# Shaping a minibinder against thioredoxin

How can a small helical protein grip a surface where charged groups, which are comfortable in water, lie beside exposed hydrophobic side chains? The binder has to cover the nonpolar patches without burying charges that have no partner. This is the problem posed by a site on thioredoxin from Oscillospiraceae.

The target sequence: MPARVSADNFESEVLESQIPVLVDFYSDSCVPCKKIAPVLSKLETEYAEKVKIVKINTNFDTEITEKYGIEATPTLVLLNKGDEVSRLKGAVSRDDIVSLIDNIKEQI

The starting minibinder, 79 residues long: MLSQEQREEIVLIIAYNLASLQLRNIPGYTEEEAREKYEELVAKFRKQSEEDLRIWIAGEDDPDSKEAVAKLKKILAEQ

Folding the sequences together gives this model.
Amino acid sequence: MPARVSADNFESEVLESQIPVLVDFYSDSCVPCKKIAPVLSKLETEYAEKVKIVKINTNFDTEITEKYGIEATPTLVLLNKGDEVSRLKGAVSRDDIVSLIDNIKEQI
Amino acid sequence: MLSQEQREEIVLIIAYNLASLQLRNIPGYTEEEAREKYEELVAKFRKQSEEDLRIWIAGEDDPDSKEAVAKLKKILAEQ
Repeated sequence: MPARVSADNFESEVLESQIPVLVDFYSDSCVPCKKIAPVLSKLETEYAEKVKIVKINTNFDTEITEKYGIEATPTLVLLNKGDEVSRLKGAVSRDDIVSLIDNIKEQI
Repeated sequence: MLSQEQREEIVLIIAYNLASLQLRNIPGYTEEEAREKYEELVAKFRKQSEEDLRIWIAGEDDPDSKEAVAKLKKILAEQ
């Protein structure tokens, strides 16, 4: 299961990561977020050497949420060494997430 | 299928749990702010289908929601 990250460990867990980080911005009341959570847990294991997956609660971490311009949940943001590579917004499928992960090398 | 009373009880438990968690992030919140947060969440979850309420309950994994989720699952097990 992806670890929850907050402002106090965002730099170390996300910005300083040596591999790309997929950040799941979710909110407490978001039903679509609950639907993708098990998908992300499986992909975290499957792709452990290629991408790090974390989650950020938009109800709590408002500064980070505003910094990345998160307007809806779920929003998945792919970061490489702190630089945003791409994002997926809204009703995201497993195939969409897999495609984003598989295309990382082409984007960095 | 959930009765009207079961559905309402579920909505109120979810809203109270989430409001309580979110208010911890607002030191010094007023009684008015607490009530507004709670009522906003009640209104949001009253609009959810029974299927979506079940999805939310099954997917809620915050450690501080454990007691609320256990209570919700007990209601879902009642016929």

All structures and outcomes here come from computation, so they are plausible predictions that no measurement has verified. Each candidate is built on the baseline, the best design so far, and replaces it only if predicted to bind better. Substitutions are always in the binder.

## The second and third helices and the adjoining loop

What does F to R at position 45 do? The binder's F45, in its second helix, packs against the target's loop residue S29. The predicted effect is strongly negative, and no reliable binding arrangement emerges. A flexible, charged chain probably cannot replace the flat nonpolar ring.

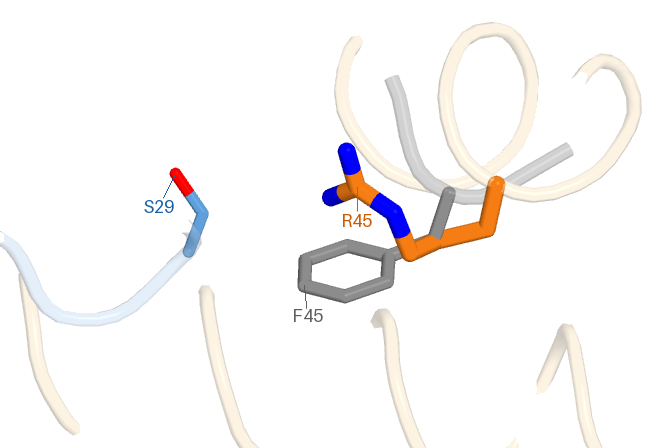
F to R at position 45 beside target S29, with the old side chain gray, the new one orange and target residues blue. Throughout, dashed lines are the polar contacts of just the one model drawn; some don't hold up in repeat predictions, and the text doesn't count them.

How do I to G at position 55 and G to D at position 59 fare together? In the third helix, I55 rests on target V31 and K35, while G59 grazes target K34. The candidate is predicted to bind far worse, with no dependable placement on the target. Glycine removes a hydrophobic side chain and aspartate may crowd its surroundings, but their effects cannot be separated.

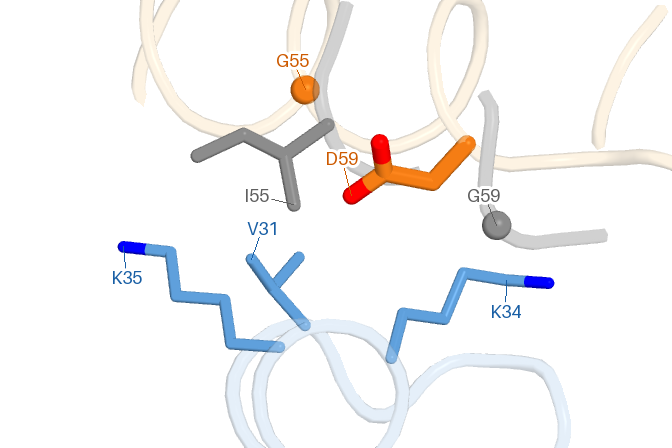
I to G at position 55 and G to D at position 59, with target V31, K34 and K35.

What about F to L at position 45, where the ring meets target S29? This is predicted to be severely damaging, and the binder's placement is uncertain. Leucine is still nonpolar, so the position appears to need more than hydrophobicity, perhaps the ring's shape.

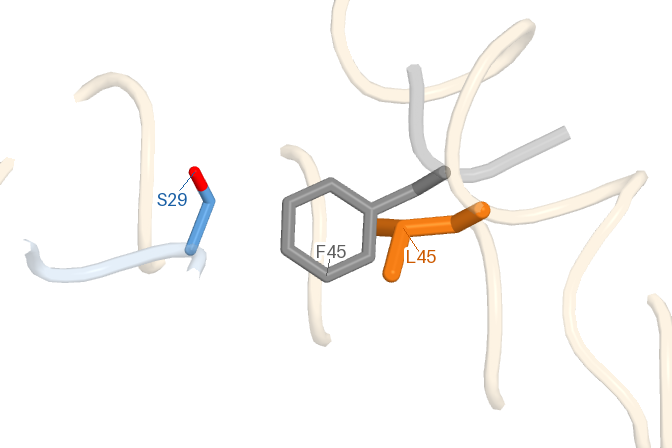
F to L at position 45, with target S29.

What follows from F to W at position 45, E to D at position 60 and D to G at position 61? F45 covers target S29. In the binder's loop, E60 forms a salt bridge with target K34, and D61 forms one with target K55 while touching target M1. The predicted effect is strongly negative, leaving no trustworthy complex. A bulkier ring, a shortened acid or a missing charge could each be responsible.

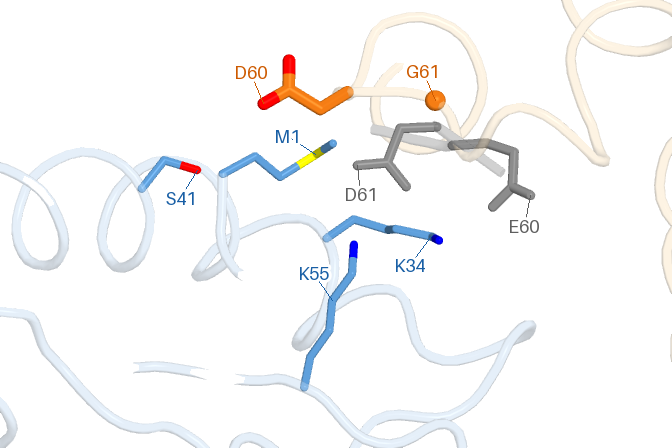
E to D at position 60 and D to G at position 61, laid onto the earlier design's pose, with target M1, K34, S41 and K55.

How does G to P at position 59 fare? The glycine only brushes target K34. The candidate is predicted to bind much worse and finds no convincing orientation. Proline restricts the backbone and may distort the third helix just ahead of the acidic loop.

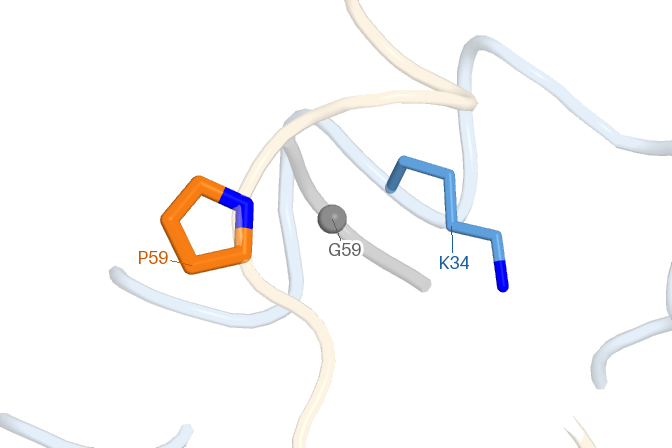
G to P at position 59, laid onto the earlier design's pose, with target K34.

## The first helix

What happens with L to K at position 21? The leucine makes only glancing contact with target F60. The predicted effect is positive, and this candidate becomes the baseline. K21 forms a salt bridge with target D28 and packs against target F60, although binder D61 loses contact with target M1. Lysine probably suits this spot because its tip pairs with the acid while its hydrocarbon stem lies against the ring.

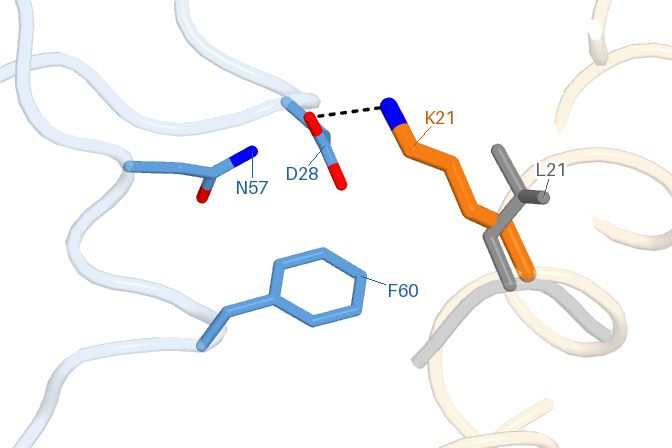
L to K at position 21, with target D28, N57 and F60.

Does N to H at position 17 matter? The asparagine has no persistent contact with the target. The substitution is predicted to be advantageous and is carried forward. Histidine makes no lasting contact either, so the contacts do not explain the gain.

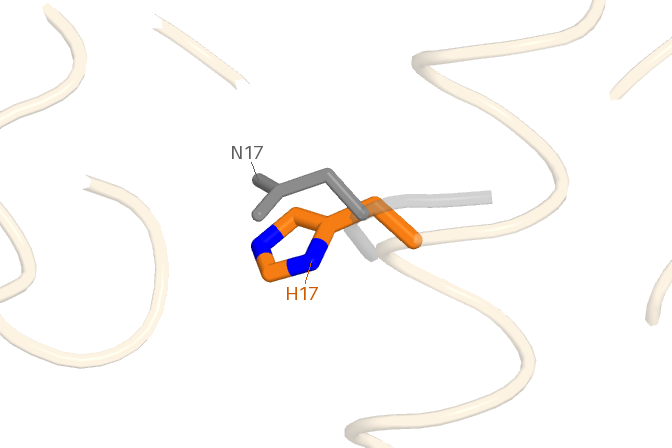
N to H at position 17, with no target residue close enough to be drawn.

## Around the target's V31

What is the effect of I to F at position 55? The isoleucine sits against V31 and K35 on a target helix. The candidate is predicted to bind far worse. F55 touches target K34 and K35 but leaves V31, suggesting that the larger ring fits poorly against the valine.

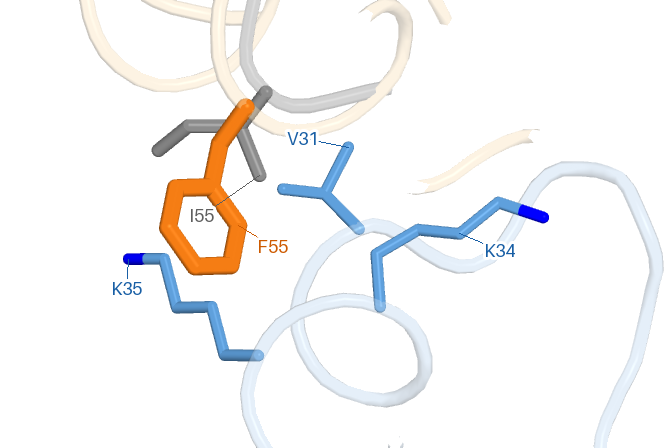
I to F at position 55, with target V31, K34 and K35.

What comes of Q to W at position 48, L to I at position 53 and P to D at position 63? The loop residue Q48 skims target V31, while L53 and P63 have no steady target contacts. The predicted effect is positive, and all three enter the baseline. W48 packs on target S29 and V31, I53 stays out of contact, and D63 grazes target M1.

Elsewhere, binder D62 gains a hydrogen bond to target Y26, while binder K21 and E60 approach like charges on target R4 and D28, respectively. Binder Q22, D52 and W56 lose their respective contacts with target N59, K35 and V31. The broad tryptophan ring plausibly helps by covering nonpolar surface, but no candidate tests it alone.

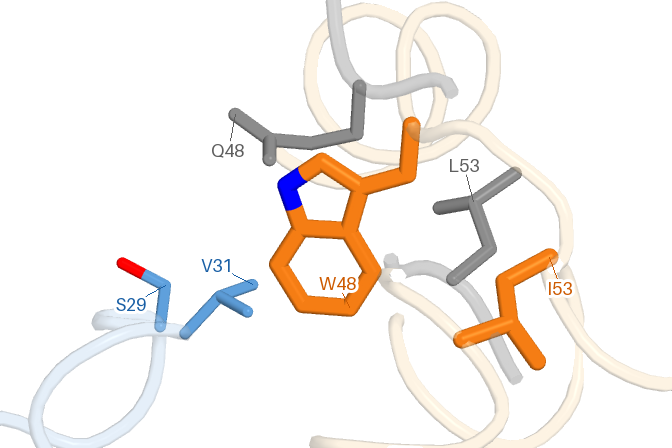
Q to W at position 48 and L to I at position 53, with target S29 and V31.

And I to L at position 55? In the current baseline, the isoleucine touches target V31, K34 and K35. The substitution is predicted to be very damaging. L55 keeps V31 and K35 but loses K34. Since the two side chains are the same size, and phenylalanine also fares badly, isoleucine's branching near the backbone probably matters to the fit.

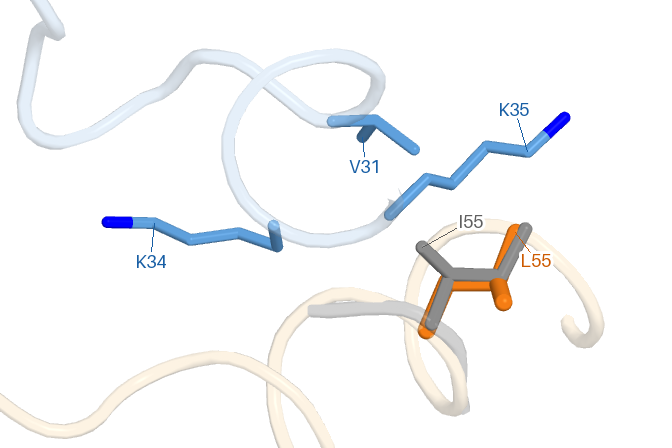
I to L at position 55, with target V31, K34 and K35.

## Around the target's D28, S29 and K55

What does L to P at position 18 do? This first-helix leucine lies against target D28. The predicted effect is strongly negative. P18 still touches D28, so the likelier cause is the backbone: proline cannot donate the hydrogen bond that a helix needs.

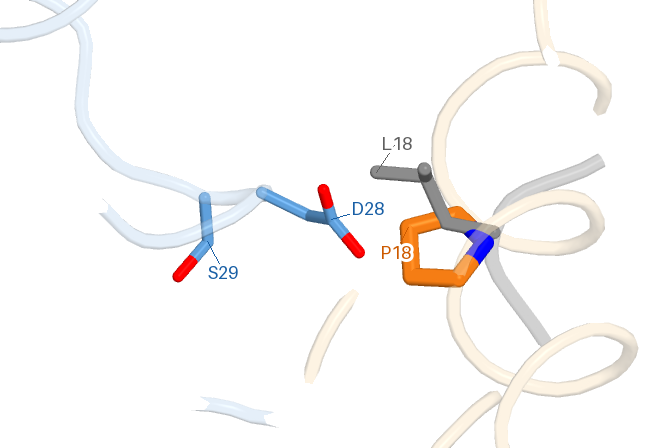
L to P at position 18, with target D28 and S29.

How does D to P at position 61 fare in the loop? In this baseline, the aspartate touches target M1 and pairs with target K55. The candidate is predicted to bind worse. P61 merely brushes target K34. Binder E60 trades its salt bridge with K34 for a backbone hydrogen bond, moves away from target D28 and touches M1. Binder I55 loses K34, and binder Q22 regains target N59. The lost salt bridges probably outweigh the new contacts.

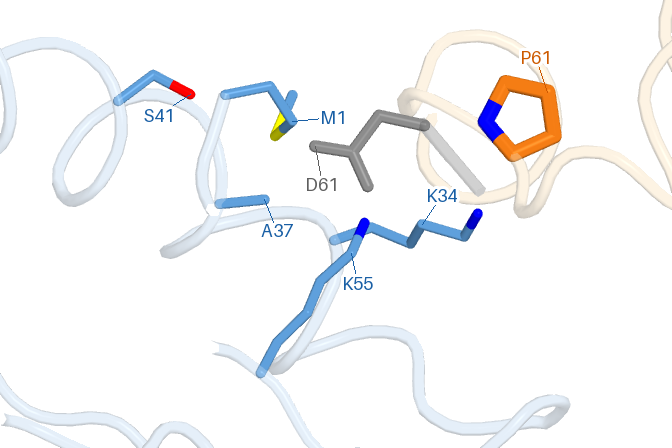
D to P at position 61, with target M1, K34, A37, S41 and K55.

What about K to R at position 44? This second-helix lysine packs against target S29 and hydrogen-bonds to it. The substitution is predicted to be tolerated, with essentially no change, so the baseline keeps lysine. R44 hardly reaches S29, which suggests that this hydrogen bond contributes little.

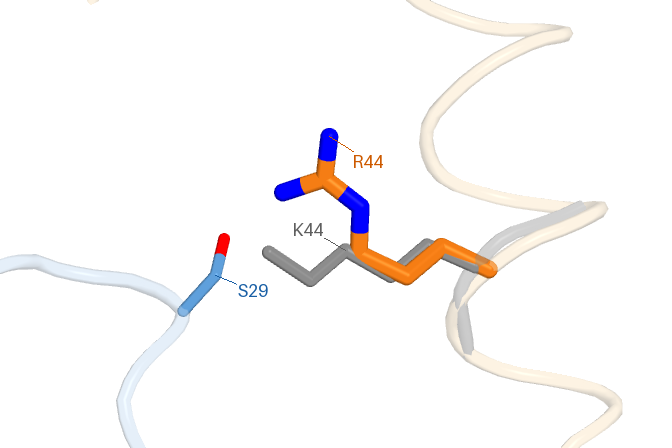
K to R at position 44, with target S29.

What happens with D to Y at position 62? The loop aspartate packs on and hydrogen-bonds to target Y26, and forms a salt bridge with target K55, while lying near the like-charged target D28. The predicted effect is negative. Y62 keeps both interactions with Y26 but cannot form the salt bridge. Binder W56 regains target V31, binder I55 loses target K34, and the like-charge approaches of binder K21 and E60 disappear. Pairing with K55 appears to be worth more than relieving these repulsions.

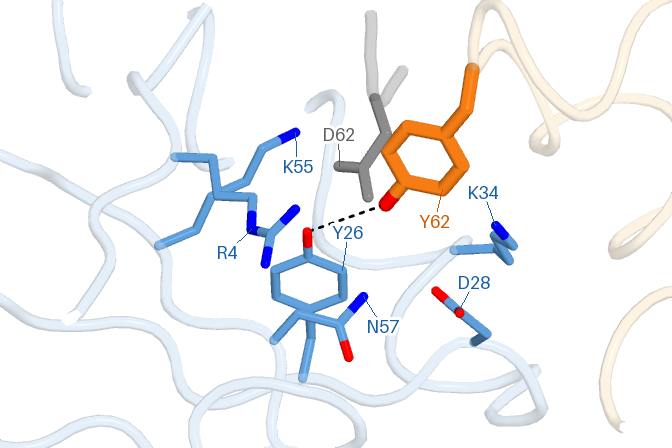
D to Y at position 62, with target R4, Y26, D28, K34, K55 and N57.

## The target's D28, F60 and K34

How do L to I at position 18 and Q to N at position 22 fare together? L18 packs on target D28, while Q22 hydrogen-bonds to D28 and touches target F60. The candidate is predicted to bind better and becomes the baseline. I18 reaches both D28 and S29 on the target, whereas N22 gives up the hydrogen bond and only grazes F60. Binder I26 now packs on F60, and binder K21 moves away from target R4. Better packing and less repulsion may explain the gain, though neither substitution can be credited alone.

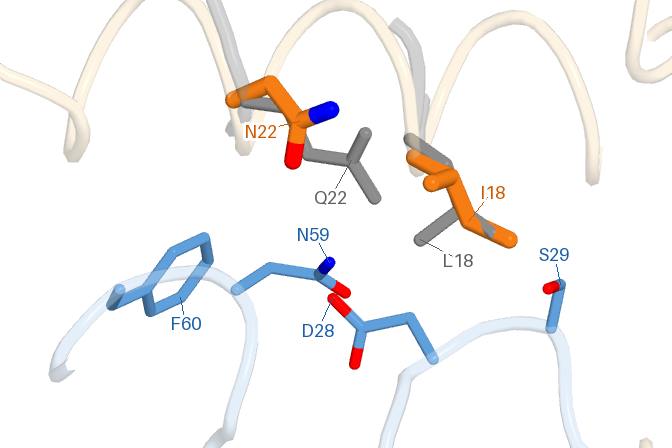
L to I at position 18 and Q to N at position 22, with target D28, S29, N59 and F60.

What results from N to D at position 22 with E to Q at position 60? N22 lightly touches target F60, and E60 forms a salt bridge with target K34 while sitting near target D28. The pair is predicted to be highly damaging and is not kept. D22 puts a negative charge beside D28, and Q60 touches K34 without a salt bridge. Either the added repulsion or the lost attraction could account for this.

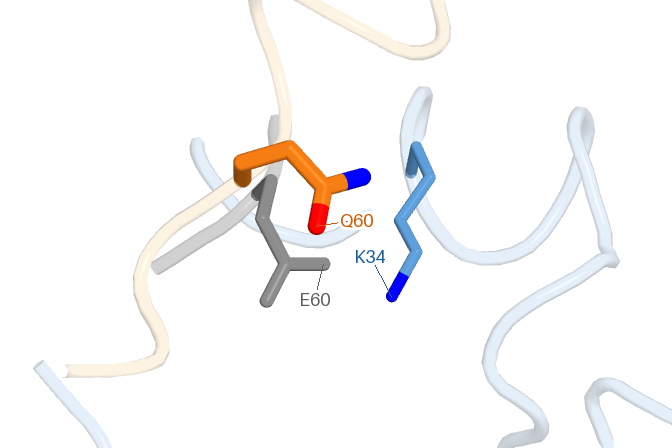
E to Q at position 60, with target K34.

## What this target wants from a binder

The best design carries H17, I18, K21, N22, W48, I53 and D63. It is predicted to bind far better than the starting design, with a confidently modelled interface.

Its sequence: MLSQEQREEIVLIIAYHIASKNLRNIPGYTEEEAREKYEELVAKFRKWSEEDIRIWIAGEDDDDSKEAVAKLKKILAEQ

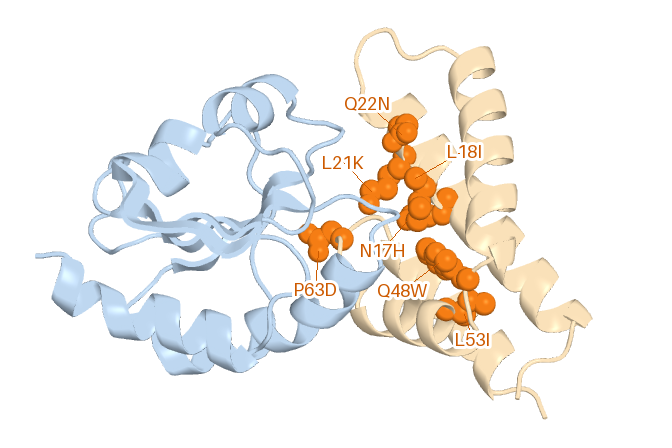
The whole final complex, with the target pale blue, the binder pale orange and the side chains that differ from the start as orange spheres.

The predictions favor precisely shaped nonpolar side chains over the target's S29 to K35 stretch: phenylalanine at binder position 45 and isoleucine at 55. Binder I18, W48, D52 and W56 add packing, and W56 hydrogen-bonds to the backbone of target D28, though their individual contributions are not established.

Around this core, the predictions favor complementary charges. Lysine at binder position 21 pairs with target D28 and joins binder N25 and I26 against target F60. Acids at binder positions 61 and 62 meet target K55, and glutamate at 60 meets target K34, although it is never substituted alone. Position 44 accepts lysine or arginine, and histidine is favored at 17 for reasons that remain unclear.

The predictions argue against proline at helical positions 18 and 59, against removing the loop's acids, and against even conservative swaps to leucine at 45 or 55. More tentatively, they discourage an acid at position 22, beside the target's D28.